Designing an antibody Fv against a CopY family regulator

The target, a CopY family transcriptional regulator from unclassified Theionarchaea, or possibly one domain of it: MFQWHKFSPDEKGIKKILGPLESAIMQIMWEEEISSARDVYEIMRKKDKDTRRSTISIMMNRLCDRGLLDRRSEKGKGGDRYVYTVRIAKEEFSQAVVSKVMRGLLETFQDATLQYVRNHLSEKL

The starting Fv: VH: QVQLVQSGAEVKKPGSSVKVSCKASGGYFHVSSISWVRQAPGQGLEWMGGILILDDITNYAQKFQGRVTITADESTSTAYMELSSLRSEDTAVYYCARGRGSDNWTLLLVWGKGTTVTVSS VL: QSVLTQPPSVSAAPGQKVTISCSGSSSNIGSNSVSWYQQLPGTAPKLLIYDNKYRPSGIPDRFSGSKSGTSATLGITGLQTGDEADYYCGTADDSDGITMVFGGGTKLTVL

The two are predicted to dock like this:
Amino acid sequence: MFQWHKFSPDEKGIKKILGPLESAIMQIMWEEEISSARDVYEIMRKKDKDTRRSTISIMMNRLCDRGLLDRRSEKGKGGDRYVYTVRIAKEEFSQAVVSKVMRGLLETFQDATLQYVRNHLSEKL
Amino acid sequence: QVQLVQSGAEVKKPGSSVKVSCKASGGYFHVSSISWVRQAPGQGLEWMGGILILDDITNYAQKFQGRVTITADESTSTAYMELSSLRSEDTAVYYCARGRGSDNWTLLLVWGKGTTVTVSS
Amino acid sequence: QSVLTQPPSVSAAPGQKVTISCSGSSSNIGSNSVSWYQQLPGTAPKLLIYDNKYRPSGIPDRFSGSKSGTSATLGITGLQTGDEADYYCGTADDSDGITMVFGGGTKLTVL
Repeated sequence: MFQWHKFSPDEKGIKKILGPLESAIMQIMWEEEISSARDVYEIMRKKDKDTRRSTISIMMNRLCDRGLLDRRSEKGKGGDRYVYTVRIAKEEFSQAVVSKVMRGLLETFQDATLQYVRNHLSEKL
Repeated sequence: QVQLVQSGAEVKKPGSSVKVSCKASGGYFHVSSISWVRQAPGQGLEWMGGILILDDITNYAQKFQGRVTITADESTSTAYMELSSLRSEDTAVYYCARGRGSDNWTLLLVWGKGTTVTVSS
Repeated sequence: QSVLTQPPSVSAAPGQKVTISCSGSSSNIGSNSVSWYQQLPGTAPKLLIYDNKYRPSGIPDRFSGSKSGTSATLGITGLQTGDEADYYCGTADDSDGITMVFGGGTKLTVL
């Protein structure tokens, strides 16, 4: 289970849960599954020339601390480097967010939550 | 999710050349490596060479040096392998496979389905 | 002769365990991470193990890998008939520029 504490409903997509840079990194990592900070940096800088390598490394390590990525040392010719892998798949991330938000809504606003779901199920069918 | 789609089967005469394409979808082509691996009927896997796309650096197995050319086109996310001076021994299935551009040729993450090249008179 | 040496075949009954060895040298396995590939009949190879011992998503934990010195080992427990395939080890070789090398392959038969 990964750590998160804030839901920002007015943001787009997974930025509701993660900051803008964290969101961009996780979208890259869910596509790549295995990567390095160098490769993620090169992907990010193609869209934003102001991206810094050190910022990407710090944020990827923060995503590891939050339980979204795993990090491993790999010995190479130029010394040690980190390899990052996805710990929580995109589908698992979605399910975990829905579960936590819905649990909170049902605990606090059960009748309103159930009524909202009942009223909107027919629109999705 | 990364997928690799290869060009169709080829039948070639000895002495001619073949060029096989490998189009990537998903993922981030410009930071990838693309390797070419062949497999003759009933035989094992044989690495021919590969390209580090970001750096535009190619490495070739010594056996194929001088006959193989590997290139990539970032605008179409497509890699190519051209093998010249074909012989009957070049009859094989040719795979492209994607690795990480930051790695040393240790790992092929995703494989194409292969392109059969038959060299016969 | 392939640069990395594997036994040509191994066999065992369903539910049993096998190991497949891969022997190299200091210029390849001794210096580089090992990967393993499964090739089912009539299909392309598929990554099974990377960086000596890790499984990509979708590979069951009955597949394991290890490396010691210039040798690597693939372990398969709880054998199923669907595991009948050719298995290849692969790694980089640094001896004449950096290239990739494979073992000769091991045919697994599940009796």

The site spans two helical stretches of the target (Q27 to E32 and R38 to K47), the loop residues E33 and I34, and strand residues between R72 and T85. The heavy chain covers the helices, while the light chain lies mainly toward the strands. Numbering is sequential along each chain. All structures and binding effects here are computed, not measured. Each mutant is built on, and compared with, the best design so far, called the incumbent.

The heavy-chain R98→N mutant is predicted to bind about as tightly as the incumbent, which is the starting Fv. In CDR-H3, R98 forms a salt bridge with target E32, whereas the shorter, neutral asparagine finds no lasting partner. Other contacts shift, and a new bridge from heavy-chain R100 to target E74 may offset the loss. R98 stays.

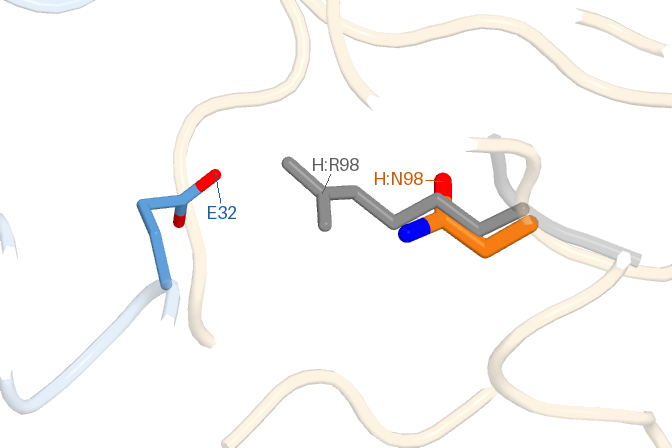
Heavy-chain R98→N near target E32, with the old side chain gray, the new one orange and target residues blue. In every panel, a dashed line is a polar contact in that particular model; the discussion ignores those that don't recur across predictions.

What light-chain D94→E does to predicted binding is leave it essentially as it is. The CDR-L3 aspartate pairs with target K77, and glutamate, despite its identical charge, does not hold the pairing. This bridge seems to contribute little, and the incumbent stands.

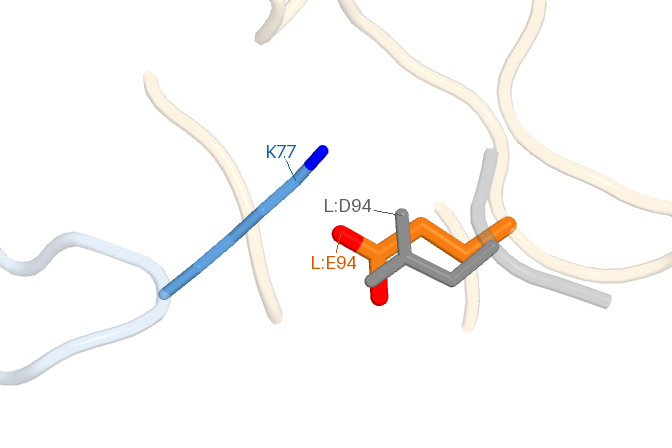
Light-chain D94→E near target K77.

When heavy-chain Y28→K and D103→S are modelled together, the complex is greatly destabilized. Y28, in CDR-H1, lies against target I28, E31, E32 and I43, and D103, in CDR-H3, bridges to target R81. The mutant gives up both an aromatic surface and a complementary charge. It cannot be placed reliably on the target, so the cause remains uncertain, and it is discarded.

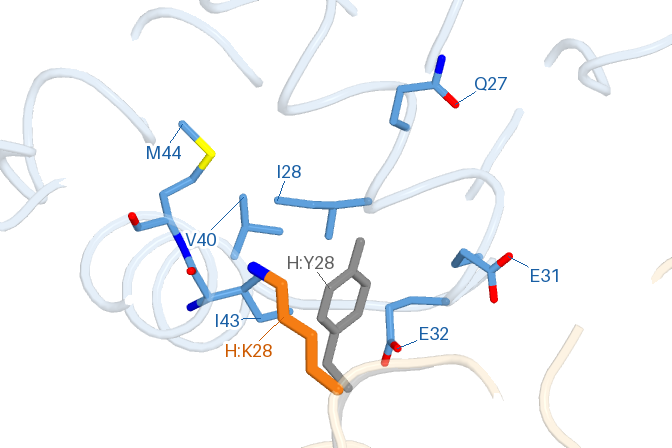
Heavy-chain Y28→K, laid onto the incumbent's pose, among target I28, E31, E32 and I43.

The mutant with heavy-chain D55→I and light-chain D94→H is predicted to bind far less tightly than the incumbent. D55, in CDR-H2, pairs with target R38, and D94 with target K77. Neither replacement is acidic, but the mutant settles into no dependable binding mode, so its contacts cannot explain the drop. Neither mutation is kept.

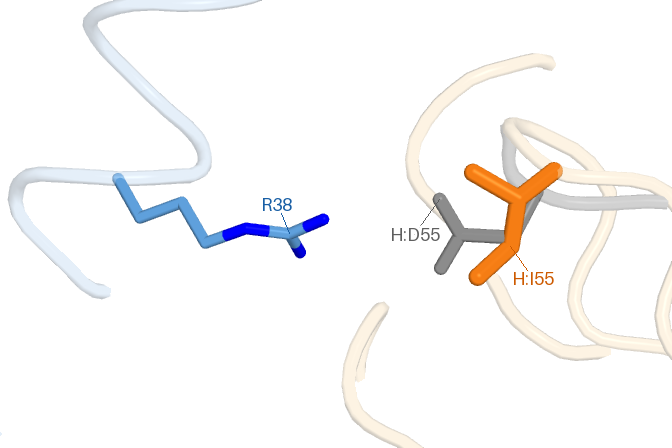
Heavy-chain D55→I, laid onto the incumbent's pose, beside target R38.

The predicted effect of heavy-chain S102→Y with light-chain D51→K is to weaken binding severely. S102, in CDR-H3, hydrogen-bonds to target D39, and tyrosine may crowd that spot. D51, in CDR-L2, rests against the like-charged target E74, where lysine would seem a natural fit. With no trustworthy placement for the mutant, neither idea can be checked, and the pair is dropped.

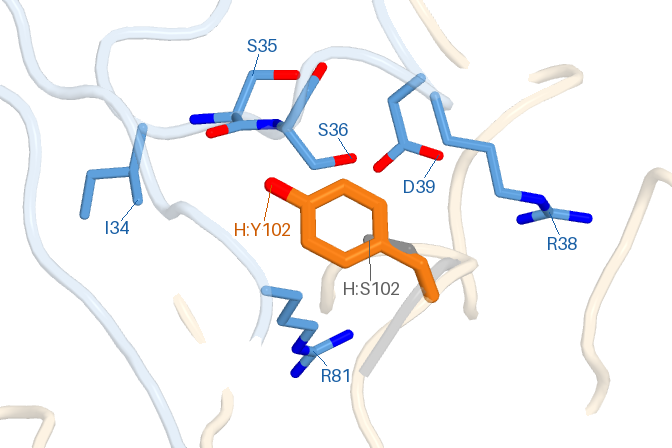
Heavy-chain S102→Y, laid onto the incumbent's pose, near target S36, R38, D39 and R81.

When heavy-chain R100→V is modelled, the complex is largely unaffected. The CDR-H3 arginine touches target I34 but brings its charge close to target R81. Valine keeps the contact with I34, which suggests that the nonpolar part of the side chain does the useful work in this design. R100 is retained.

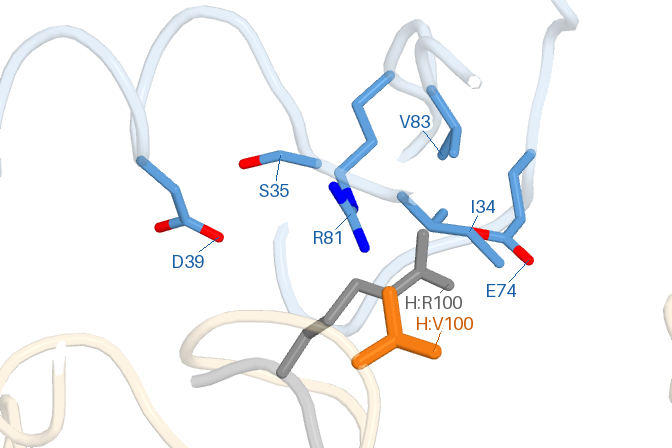
Heavy-chain R100→V near target I34 and R81.

The mutant with heavy-chain D55→K and S102→A is predicted to bind more tightly than the incumbent, and replaces it. The contacts explain this poorly, since K55 exchanges a salt bridge with target R38 for a like-charge approach, and heavy-chain D103 now lies near the acidic target D39. On the favorable side, A102 hydrogen-bonds to D39 through its backbone, and heavy-chain R100 gains a bridge to target E74. CDR-H3 may be better seated, but neither mutation can be credited alone.

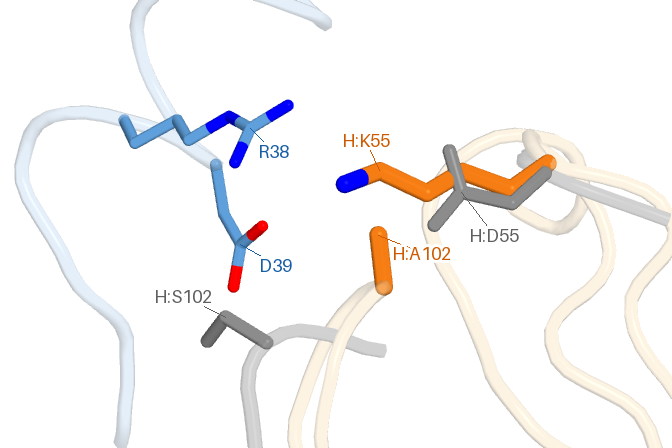
Heavy-chain S102→A and D55→K near target D39 and R38, with the old binder laid onto the new pose.

What heavy-chain G27→R and G101→H do to predicted binding is weaken it. In CDR-H1, residue 27 keeps its backbone hydrogen bond to target E31, and in CDR-H3, residue 101 still only grazes target D39. Light-chain N32 gains a hydrogen bond to target K77, but heavy-chain Q1 and Y28 lose backbone bonds and R100 loses its bridge. Replacing the flexible glycines may disturb the loops, and both glycines stay.

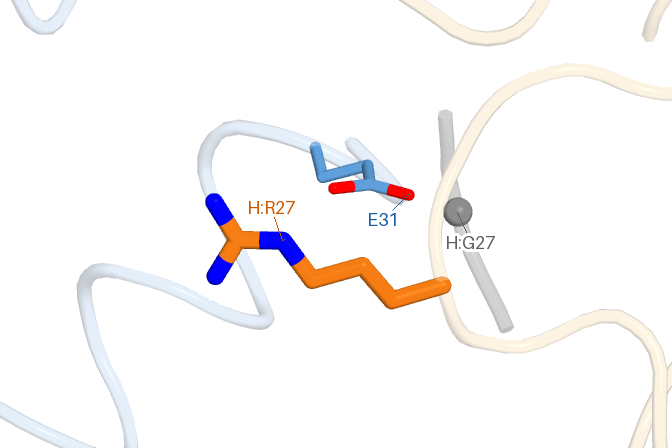
Heavy-chain G27→R beside target E31, with the old binder laid onto the new pose.

When heavy-chain G26→R and R98→I are modelled, the complex is destabilized. In CDR-H1, R26 turns a marginal contact with target E31 into a salt bridge, but I98 gives up the bridge to target E32. The backbone hydrogen bonds of heavy-chain Y28 and A102 also disappear. Because R98→N was tolerated, the missing bridge may not be the whole cause. The incumbent stands.

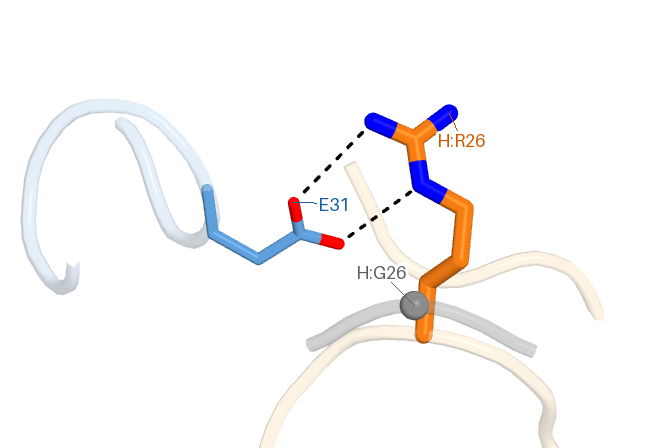
Heavy-chain G26→R beside target E31.

The light-chain Y54→R mutant is predicted to bind less tightly than the incumbent. The CDR-L2 tyrosine lies against target R72, and aromatic rings are good partners for arginine. The mutation puts a positive charge there instead, and the likely repulsion appears to outweigh a new backbone bond from light-chain S57 to target E33. Y54 stays.

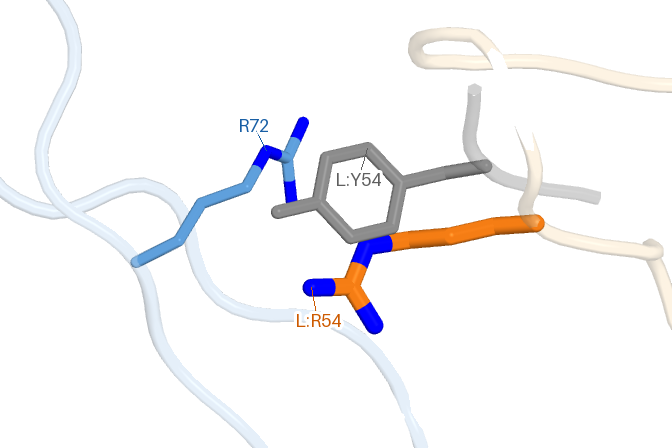
Light-chain Y54→R beside target R72.

The predicted effect of light-chain P56→R is to strengthen binding. This CDR-L2 proline has no lasting contact with the target, while arginine lies along target E33 and forms a salt bridge with it. The long basic side chain probably helps because it reaches an acid at little cost to existing contacts. The mutant becomes the incumbent.

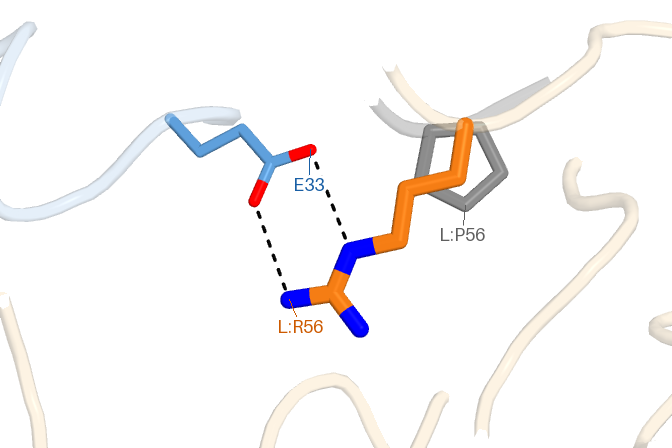
Light-chain P56→R beside target E33.

When light-chain S33→Y and Y50→W are modelled, the complex is stabilized. In CDR-L1, S33 holds no contact, but tyrosine rests on target E74 and hydrogen-bonds to the backbone of target K75. At framework position 50, tyrosine meets only target I34, whereas tryptophan also covers target R72, V83 and T85. The larger rings plausibly bury more of the strand surface, though their shares cannot be separated. Both are carried forward.

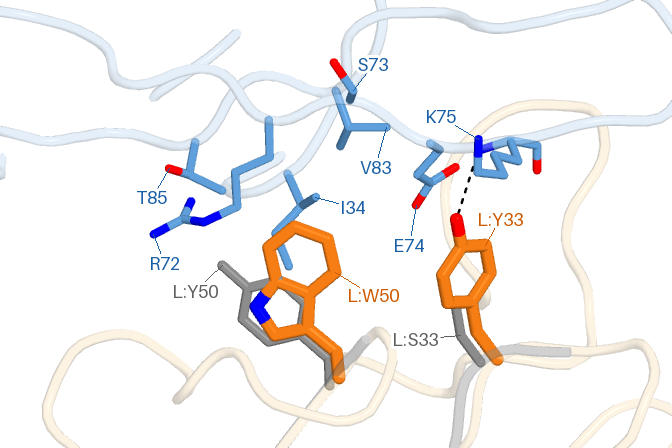
Light-chain Y50→W and S33→Y against target I34, R72, E74, K75, V83 and T85.

The heavy-chain A102→R mutant is predicted to bind about as tightly as the incumbent. Arginine trades the backbone bond to target D39 for salt bridges with target D39 and E42. It also presses against the like-charged target R38, and heavy-chain R100 leaves target I34. Gains and losses seem to cancel, and A102 stays.

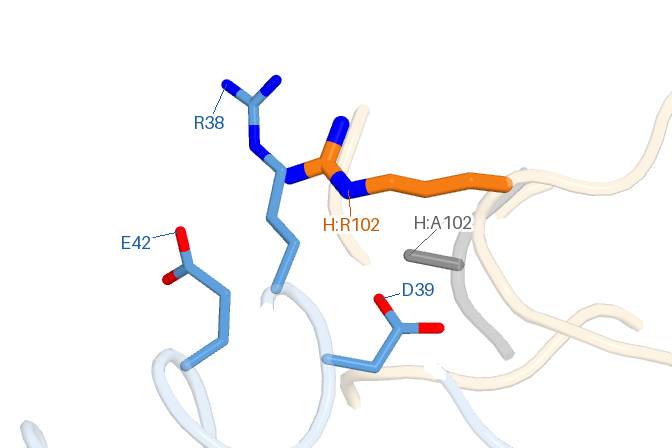
Heavy-chain A102→R among target R38, D39 and E42, with the old binder laid onto the new pose.

What heavy-chain Y28→V and A102→R do together is weaken predicted binding. Valine keeps the backbone bond to target E32 and the contact with target I43, but not the ring's coverage of target I28, E31 and E32. R102 now has no stable partner. Since A102→R alone is neutral, Y28→V appears costly in this setting. The pair is discarded.

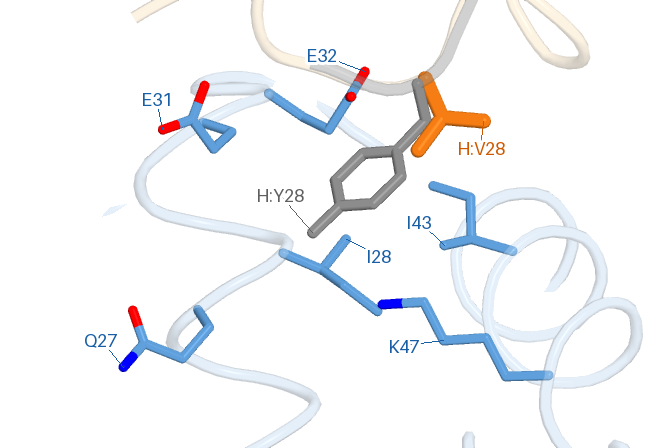
Heavy-chain Y28→V near target I28, E31, E32 and I43.

When heavy-chain Y28→V and H30→G are modelled, the complex is little affected. V28 touches target I43 and K46, while glycine gives up most of the CDR-H1 histidine's contact with K46. Heavy-chain V31 now meets that lysine, and heavy-chain E74 forms a salt bridge with it. These contacts may compensate for the ring, so the cost of losing Y28 seems to depend on its surroundings. The incumbent stands.

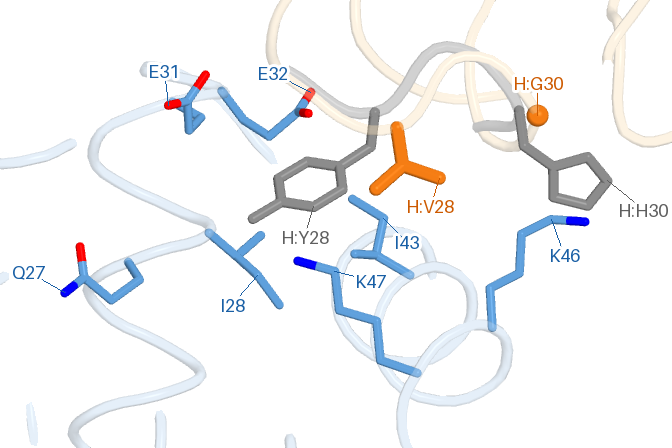
Heavy-chain Y28→V and H30→G near target I28, E32, I43 and K46.

The best design overall carries heavy-chain D55→K and S102→A with light-chain S33→Y, Y50→W and P56→R. It is predicted to bind far more tightly than the starting Fv, although its modelled interface is only moderately certain.

Its sequence: VH: QVQLVQSGAEVKKPGSSVKVSCKASGGYFHVSSISWVRQAPGQGLEWMGGILILKDITNYAQKFQGRVTITADESTSTAYMELSSLRSEDTAVYYCARGRGADNWTLLLVWGKGTTVTVSS VL: QSVLTQPPSVSAAPGQKVTISCSGSSSNIGSNYVSWYQQLPGTAPKLLIWDNKYRRSGIPDRFSGSKSGTSATLGITGLQTGDEADYYCGTADDSDGITMVFGGGTKLTVL

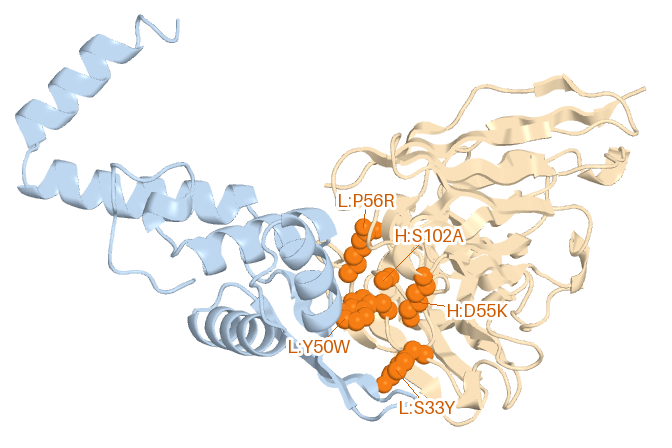
The final complex, with the target pale blue, the binder pale orange and the side chains that differ from the start as orange spheres.

For this target, the predictions favor aromatic side chains along the strands: light-chain W50 over target I34, V83 and T85, Y33 on target E74, and Y54 against target R72. They favor a long basic residue at light-chain 56 to meet target E33. On the heavy chain, Y28 is the safest cover for target I28 and I43, position 100 suits a side chain with nonpolar surface for target I34, and alanine at 102, adopted with K55, serves as well as arginine beside target D39. The bridges from heavy-chain R98 and D103 to target E32 and R81 persist in the best design, though the former seems dispensable. The predictions disfavor a positive charge at light-chain 54 and, less certainly, bulky replacements for the heavy-chain glycines at 26, 27 and 101. A new salt bridge is not enough in itself, and seems most useful when the surrounding contacts survive.